The nanobody covered a surface of the HigA family addiction module antidote protein from Parabacteroides that was formed by an N-terminal loop and neighboring helices. The loop presented aromatic and aliphatic side chains, one helical stretch was rich in glutamate, and another mixed hydrophobic with basic residues.

Target sequence: MGNLGYSFIPYHPGELLKEELECRKIKQKDFALKIGISTTLLNDILNAKRPVTAEFALLMEAALGINADLLVKMQARYTMQVARANEKNQTRWQKIREICASLL

Starting nanobody sequence: EVQLVESGGGLVQPGGSLRLSCVGSGRVSSILYMGWYRQAPGQEPEFLARITRSGRAKYADSVKGRFTISRDLAKSTVYLQMDYLKPEDTAVYYCNAFDLSSVDVAWGQGTQVTVSS

Backbone model:
């Protein structure tokens, strides 16, 4: 990286799972049916429309052998990156820091 | 850890073409994707393209149709073919890689591309 500063593009753990299904030649519809979840739920997660929860991560570990803790860590990083990039939140948190400075 | 080295930058006339290369070394087996960004002086870094292990590419709208990302998995190398270059494409071009083992992004040192007559 140069010294000019730039942001990392957030990467949702659903993209890892989508790549794994494609690499293993597993169709999303067949996978959802086999593991007993709706095709819509699976598709939403794989397309970053819904978070990977701990329960879902454990389901992926059971089904695909992918480390559930890795998936949860990726989701937490994604969630924080998106939240920190939000300009409205940045302004609000700065105001809170000023108000609460005496609590430190 | 992953190290990335870009090459292929240089001076090119408007309308010309250039191909950038980025070679990864070190712990490359856990790379989920590799990609390209660019940064002109005084500007924020701009995403250009990325390609995953399965070969799925994504492009910024600003370069679709002109830039093509490709890769050679055996050599841990990603390429950016840049066609129909314009003066506004002048920037330092950076390669990056998302490393699953560290859940972090590795960056190259950058290569200068200058488009002028």
């Amino acid at each position: 990286m140069g010294n000019l500063g730039y942001s990392f593009i957030p990467y949702h753990p659903g993209e890892l799972l989508k790549e794994e299904l494609e690499c293993r030649k597993i169709k999303q519809k067949d996978f959802a049916l086999k593991i007993g979840i709706s095709t819509t739920l699976l598709n939403d997660i794989l397309n970053a429309k819904r978070p990977v929860t701990a329960e879902f991560a454990l389901l992926m570990e059971a089904a695909l052998g992918i480390n559930a803790d890795l998936l949860v860590k990726m989701q937490a990083r994604y969630t924080m990156q998106v939240a920190r990039a939000n300009e409205k939140n940045q302004t609000r948190w700065q105001k809170i820091r000023e108000i609460c400075a005496s609590l430190l | 850890e992953v190290q990335l080295v870009e090459s292929g930058g240089g001076l090119v006339q408007p309308g010309g073409s250039l191909r950038l290369s980025c070679v990864g070394s070190g712990r490359v087996s856990s790379i989920l994707y590799m990609g390209w960004y660019r940064q002109a002086p005084g500007q924020e870094p701009e995403f250009l393209a990325r390609i995953t292990r399965s070969g799925r590419a994504k492009y910024a709208d600003s370069v679709k149709g002109r830039f093509t990302i490709s890769r050679d998995l055996a050599k841990s190398t990603v390429y950016l073919q840049m066609d129909y270059l314009k003066p506004e494409d002048t920037a330092v071009y950076y390669c990056n890689a998302f490393d699953l083992s560290s859940v972090d992004v590795a960056w190259g040192q950058g290569t200068q591309v200058t488009v002028s007559s």

Residues are numbered sequentially along each chain, not by an antibody scheme, and all edits were in the binder. Each variant was built on the template, meaning the best design up to that point, and compared with it. All structures and outcomes were predicted computationally, and none was verified by experiment.

## Variant 1: S102T

S102T added a methyl group to a CDR3 serine that only grazed target Lys73. The modelled interface was essentially unchanged, and the starting design remained the template. The threonine found no consistent partner, suggesting that this position contributed little. A salt bridge between binder Arg53 and target Glu20 disappeared at no evident cost.

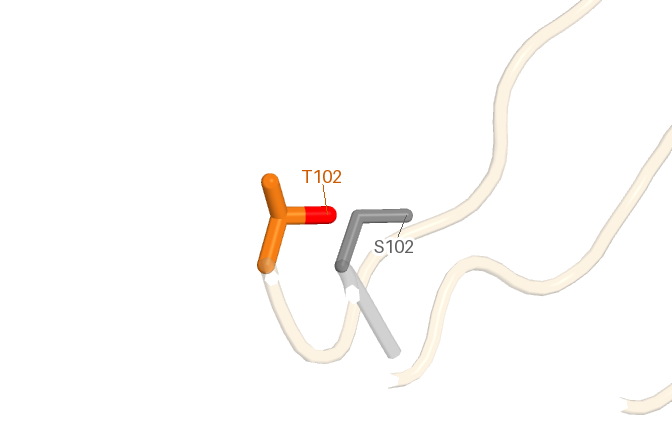
S102T, with no target residue near enough to be drawn; close-ups show the old side chain in gray, the new one in orange and target residues in blue. Here and below, any dashes link polar atoms that lie close in one sampled model; the discussion ignores those that don't recur across predictions.

## Variant 2: L32I/F98W/V103Y

L32I/F98W/V103Y altered CDR1 and CDR3 together. Binder Leu32 had rested on target Tyr11 and Leu16, while Phe98 brushed target Met74. Binder Val103 had lain against target Lys73 and Met74, with a backbone hydrogen bond to Arg77. The variant was predicted to bind about as well as the template and was not kept.

Ile32 retained the leucine's partners, Trp98 packed against target Met74, and Tyr103 met target Leu70 and Lys73. There appeared to be room for larger rings in CDR3, though without net benefit in this combination.

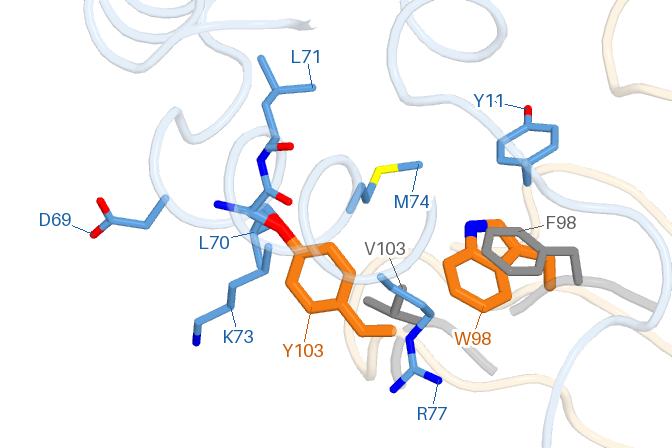
V103Y and F98W, with target residues including Tyr11, Leu70, Lys73, Met74 and Arg77.

## Variant 3: T52L

T52L replaced a CDR2 threonine that both packed against and hydrogen-bonded to target Glu19. The calculation disfavored the edit, and it was dropped. No reliable binding geometry emerged, so the new contacts were unknown. Leucine's lack of a hydroxyl to offer the carboxylate was a plausible cause.

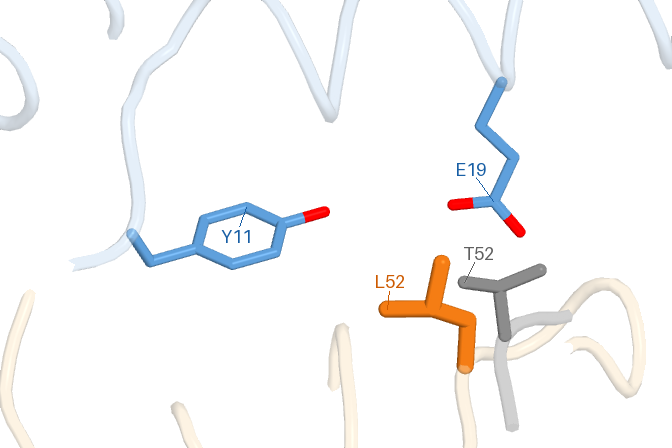
T52L beside target Tyr11 and Glu19.

## Variant 4: Y33F/V103A/V105A

Y33F/V103A/V105A trimmed three side chains. Tyr33 in CDR1 had contacted target Tyr11. In CDR3, Val103 had engaged target Lys73, Met74 and Arg77, and Val105 had touched target Phe8. The calculation showed no real preference, and the template stood. The variant could not be placed on the target with confidence, so contacts could not explain the apparent tolerance.

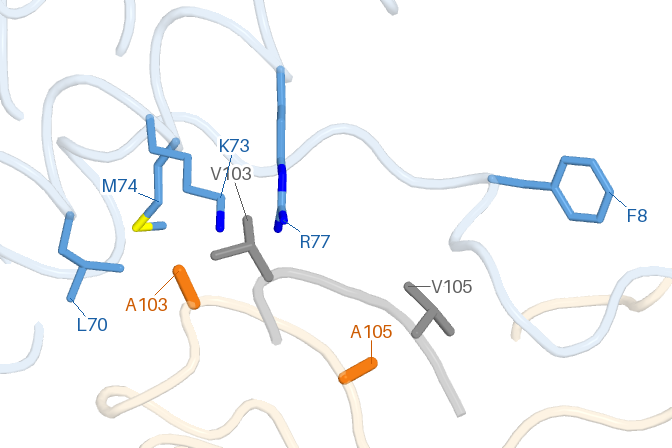
V103A and V105A, with target Phe8, Leu70, Lys73, Met74 and Arg77.

## Variant 5: D104Q

D104Q put a neutral amide in place of the CDR3 aspartate that formed a salt bridge with target Arg77. Predicted binding stayed about level, and the edit was not adopted. The binding geometry was uncertain, but the result hinted that a charge at this position was dispensable.

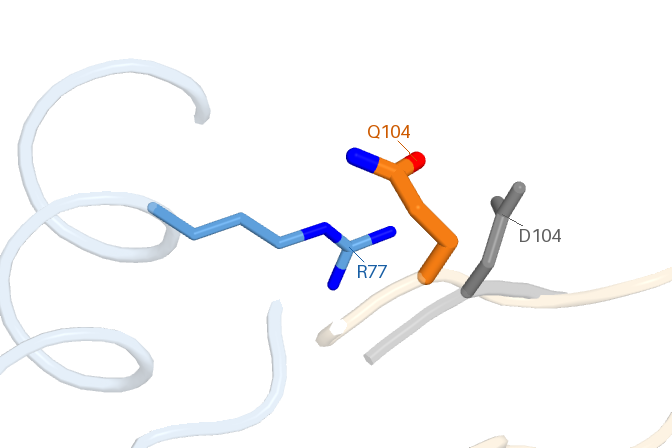
D104Q beside target Arg77.

## Variant 6: L100S

L100S placed a small polar residue in CDR3, where leucine had packed against target Leu16 and Met74. The modelled interface improved, and this variant became the template.

Ser100 lay against target Leu70, and binder Leu32 now reached target Met74. Removing bulk may have let CDR1 settle onto the hydrophobic patch that Leu100 had occupied. A hydrophobic side chain in contact with the target can still be in a neighbor's way.

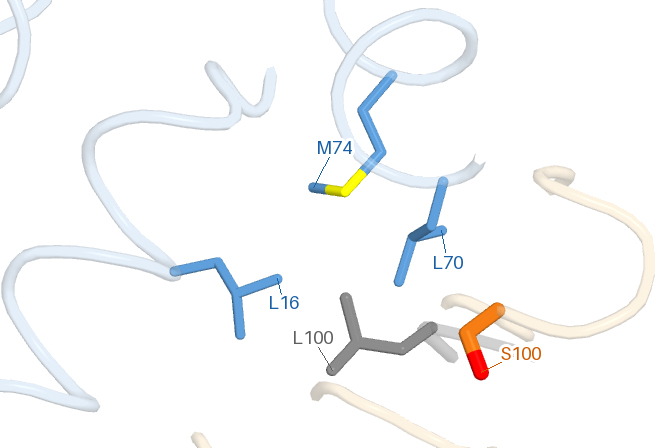
L100S, with target Leu16, Leu70 and Met74.

## Variant 7: V105D

V105D introduced a negative charge at a CDR3 position that, in the current template, made only glancing contact with target Phe8 and Arg77. The variant was predicted to bind far better, and the edit was carried forward alongside L100S.

Asp105 took over the salt bridge to target Arg77 from binder Asp104. It also packed against target Ser7 and hydrogen-bonded to its backbone. In the binder framework, Tyr37 gained contact with target Leu4 and hydrogen bonds to target Ser7 and the Phe8 backbone. A carboxylate probably suited this spot because it could pair with both the arginine and the loop backbone, which may have brought the loop against the framework.

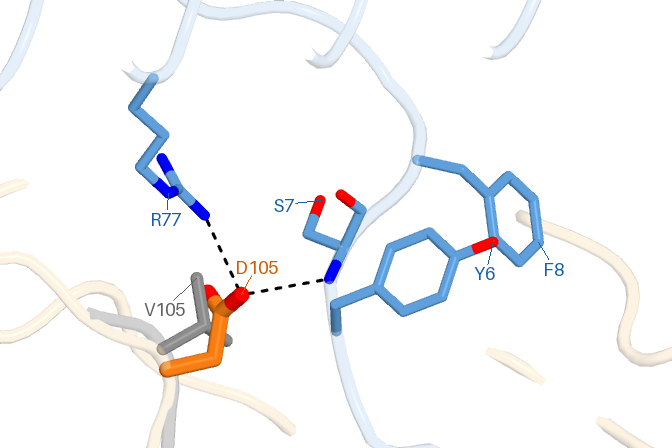
V105D, with target Tyr6, Ser7, Phe8 and Arg77.

## Variant 8: L32W

L32W enlarged the CDR1 leucine that sat on target Leu16 and Met74. The modelled interface deteriorated sharply, and leucine was retained.

Trp32 kept only the contact with target Leu16. Binder Tyr37 lost its hydrogen bonds to the target loop, and binder Pro45 separated from target Phe8. Gains elsewhere, including a salt bridge from binder Arg53 to target Glu20, did not compensate. The indole was probably too large for the site, disturbing contacts well beyond CDR1.

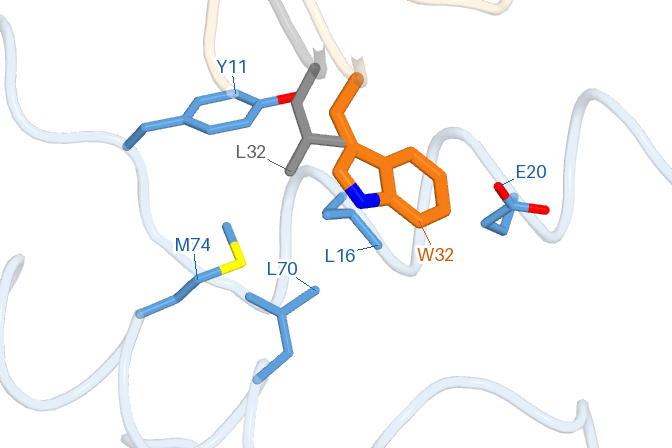
L32W, with target Tyr11, Leu16, Glu20, Leu70 and Met74.

## Variant 9: S54G/K58L/S100A

S54G/K58L/S100A removed three polar side chains. In CDR2, Ser54 had packed against and hydrogen-bonded to target Glu19, and Lys58 had leaned on target Ile9. Ser100 in CDR3 had touched target Leu70. The combination was favored by the calculation, and all three edits entered the template.

Gly54 and Leu58 had only marginal contact with the former partners, whereas Ala100 stayed on target Leu70. Binder Leu32 regained contact with target Tyr11. That packing may have helped, but the local contacts did not explain the gain, and this variant alone could not assign it to any one edit.

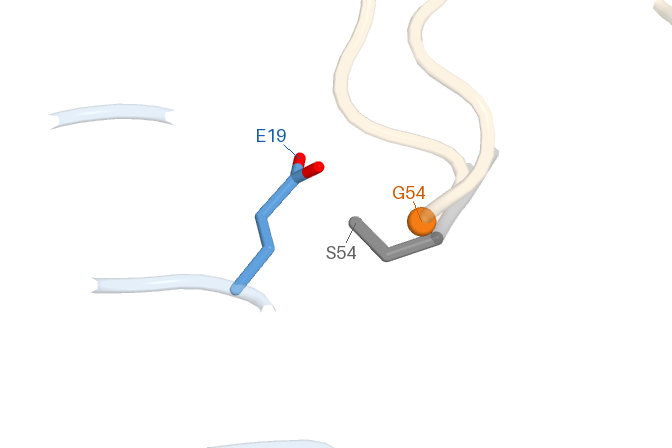
S54G beside target Glu19.

## Variant 10: L32Y/R56L/F98R

L32Y/R56L/F98R affected all three CDRs. Binder Leu32 had packed against target Tyr11, Leu16 and Met74, and binder Phe98 against target Tyr11, Met74 and Arg77. Arg56 in CDR2 had formed salt bridges with target Glu19 and Glu22. Predicted binding was far worse, and the edits were discarded.

The calculation gave no dependable arrangement of the complex. Crowding at position 32, loss of charge pairing at 56 and a new positive charge near target Arg77 were all possible causes that could not be separated.

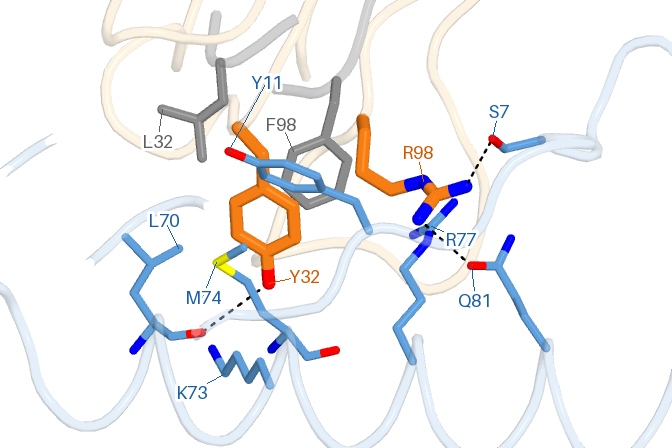
L32Y and F98R, with target residues including Tyr11, Leu70, Met74 and Arg77.

## Variant 11: T52I

T52I preserved threonine's branched shape but removed the hydroxyl from the residue that hydrogen-bonded to target Glu19. The calculation strongly disfavored it, leaving the template in place.

Ile52 still touched target Glu19 but made no hydrogen bond, and binder Arg56 lost its salt bridge to the same glutamate. Placing a nonpolar group against the carboxylate probably upset the surrounding polar network.

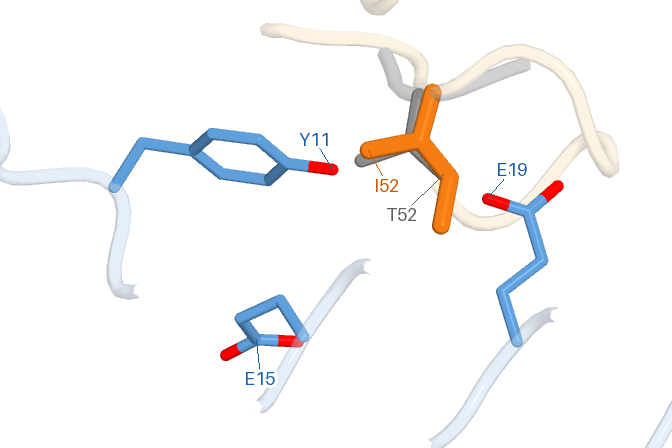
T52I, with target Tyr11, Glu15 and Glu19.

## Variant 12: R50P/F98H/D105E

R50P/F98H/D105E changed one CDR2 and two CDR3 residues. Binder Arg50 had hydrogen-bonded to the backbone of target Ile9 and Pro10, lain against Tyr11 and paired with Glu15. Binder Phe98 had covered target Tyr11, Met74 and Arg77, and binder Asp105 had paired with that arginine. The modelled interface deteriorated greatly, and none of the edits was kept.

The nanobody shifted on the target. Pro50 had no stable contact, His98 met target Leu70, and Glu105 preserved the salt bridge. Binder Leu32 came away from target Tyr11 and Met74. Loss of the arginine, whose interactions proline cannot reproduce, was a plausible contributor, although it was not tested alone.

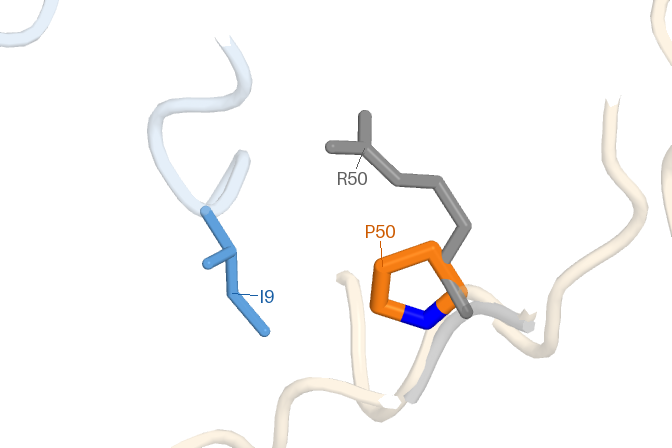
R50P near target Ile9, with the old binder superimposed on the new pose.

## Variant 13: A100S

A100S restored serine where alanine touched target Leu70. The edit made no appreciable difference to predicted binding, so alanine stayed.

Serine made the same contact, suggesting that small size mattered more here than the hydroxyl. By inference, the gain in variant 9 came mainly from S54G, K58L or both.

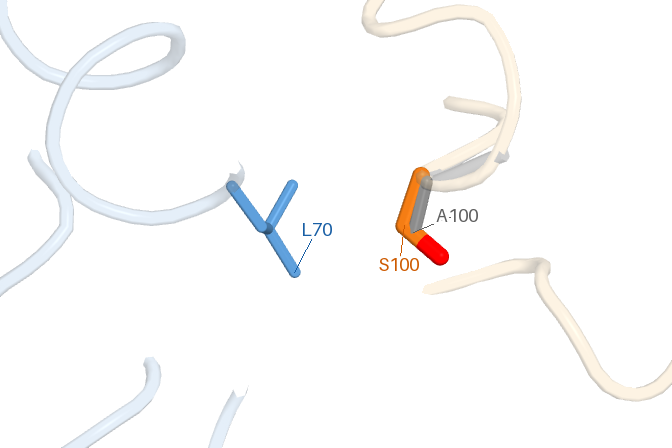
A100S beside target Leu70.

## Variant 14: Y33W/T52I/L58E

Y33W/T52I/L58E replaced the tyrosine resting on target Tyr11, the threonine bonded to target Glu19 and the leucine at the fringe of target Ile9. This variant was predicted to bind much worse and was set aside.

Trp33 and Ile52 both contacted target Tyr11, while Glu58 lay near the like charge of target Glu15. Binder Arg56 lost its salt bridge to target Glu22 and gained one to Glu15. T52I had been strongly disfavored on its own and might have sufficed to explain the result. Charge repulsion may have added to it, and the effect of Y33W remained unresolved.

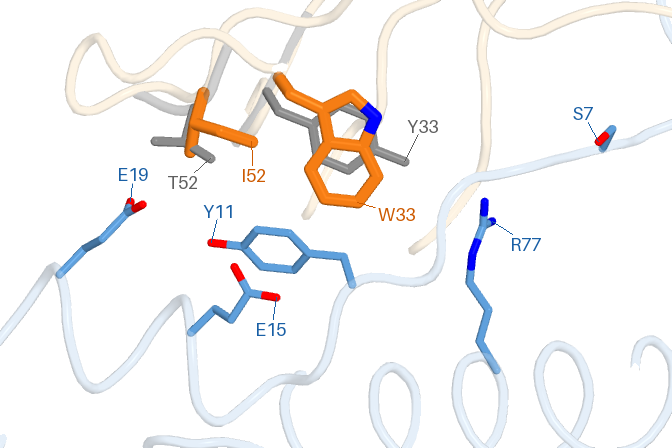
T52I and Y33W, with target Ser7, Tyr11, Glu15, Glu19 and Arg77.

## Variant 15: L32W

L32W was applied to the current template, in which the leucine touched target Tyr11 as well as Leu16 and Met74. A large deterioration of the modelled interface followed, and the template was unchanged.

Trp32 again contacted only target Leu16, and binder Phe98 lost its hold on target Tyr11. Similar results in two templates supported the inference that this site had little room for a large ring.

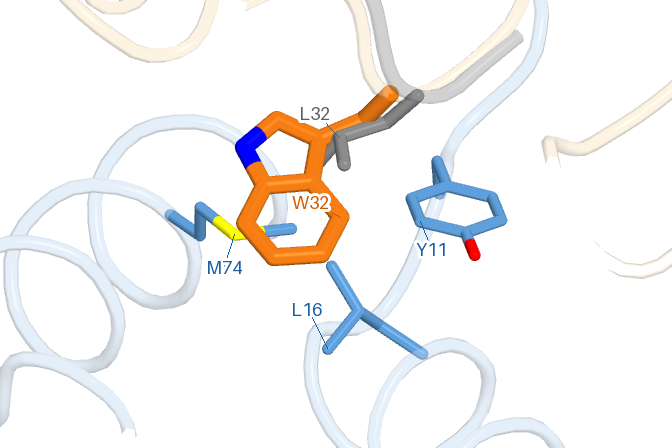
L32W, with target Tyr11, Leu16 and Met74.

## Variant 16: T52N

T52N exchanged the threonine that hydrogen-bonded to target Glu19 for another polar residue. The variant was predicted to bind worse, and threonine was retained.

Asn52 touched target Glu19 without forming the hydrogen bond. Binder Arg56 lost its salt bridge to that glutamate, and binder Leu32 and Phe98 both parted from target Tyr11. Together with the leucine and isoleucine results, this suggested that the position needed threonine's particular hydroxyl placement, which polarity alone did not supply.

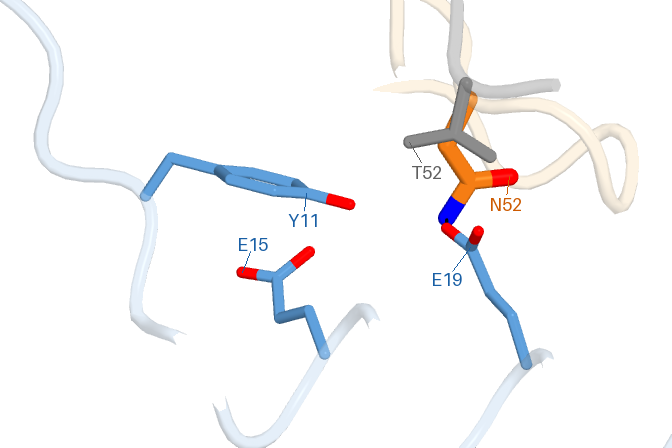
T52N, with target Tyr11, Glu15 and Glu19.

## Variant 17: G54H/F98W/V103W

G54H/F98W/V103W enlarged three residues. Binder Gly54 had scarcely reached target Glu19, Phe98 had packed against target Tyr11, Met74 and Arg77, and Val103 against target Lys73 and Met74. The calculation rated the variant about equal to the template, which was kept.

His54 hydrogen-bonded to target Glu19 and Glu20 and touched Cys23. Trp98 retained the phenylalanine's partners, and Trp103 spread over target Lys73, Ala76, Arg77 and Met80. However, binder Leu32, Tyr37 and Ala100 lost interactions with target Leu16, Ser7 and Leu70, respectively. These losses may have offset the new contacts.

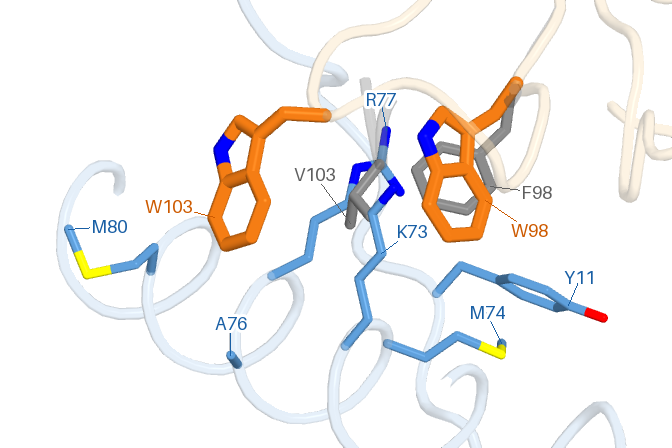
V103W and F98W, with target Tyr11, Lys73, Met74, Ala76, Arg77 and Met80, and the old binder superimposed on the new pose.

## Variant 18: Y33N

Y33N removed the CDR1 aromatic ring that lay against target Tyr11. The modelled interface deteriorated, and the edit was not retained.

Asn33 hardly reached target Tyr11. Binder Arg50 lost its hydrogen bonds to the target backbone, and binder Tyr37 lost its bond to target Ser7, although the salt bridge from binder Asp104 to target Arg77 returned. The ring probably helped to seat the target loop against these neighbors.

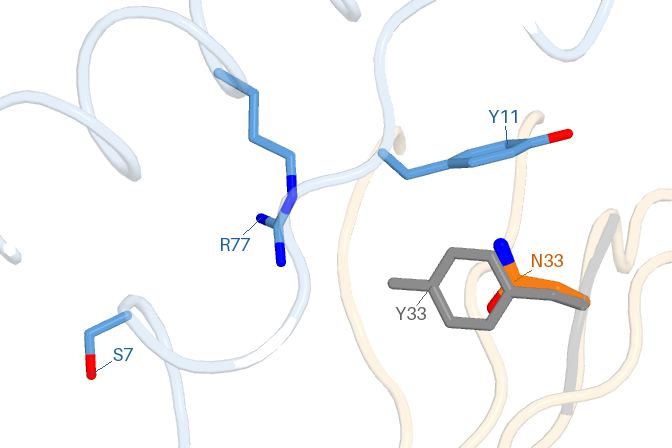
Y33N, with target Ser7, Tyr11 and Arg77.

## Final design and the target's preferences

The best design was variant 9, which differed from the start by S54G/K58L/L100A/V105D. It was predicted to bind far better than the starting nanobody, and its interface was modelled with moderate confidence.

Final sequence: EVQLVESGGGLVQPGGSLRLSCVGSGRVSSILYMGWYRQAPGQEPEFLARITRGGRALYADSVKGRFTISRDLAKSTVYLQMDYLKPEDTAVYYCNAFDASSVDDAWGQGTQVTVSS

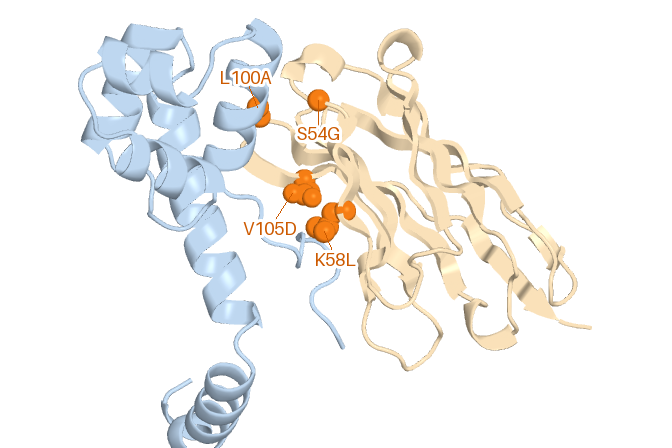
The whole final complex, with the target in pale blue, the binder in pale orange and side chains that differ from the start as orange spheres.

On the hydrophobic patch formed by target Tyr11, Leu16, Leu70 and Met74, the predictions favored a medium aliphatic side chain at binder position 32, aromatic rings at 33 and 98, and a small residue such as alanine or serine at 100. Along the acidic helix, they favored keeping binder Arg50, Thr52 and Arg56 opposite target Glu15, Glu19 and Glu22, although the arginines were edited only in combinations. The largest predicted gain came from aspartate at binder position 105, paired with target Arg77. The framework also carried part of the modelled interface, with binder Tyr37, Pro45, Phe47, Tyr94 and Trp107 holding the target's N-terminal loop.

Binder positions 102 to 104 appeared tolerant, and enlarging 54, 98 and 103 together brought no net benefit. The predictions argued against tryptophan at 32, leucine at 100, asparagine in place of the ring at 33, and every tested replacement of Thr52. Less directly, they also cautioned against removing the CDR2 arginines or placing like charges beside target Glu15 or Arg77.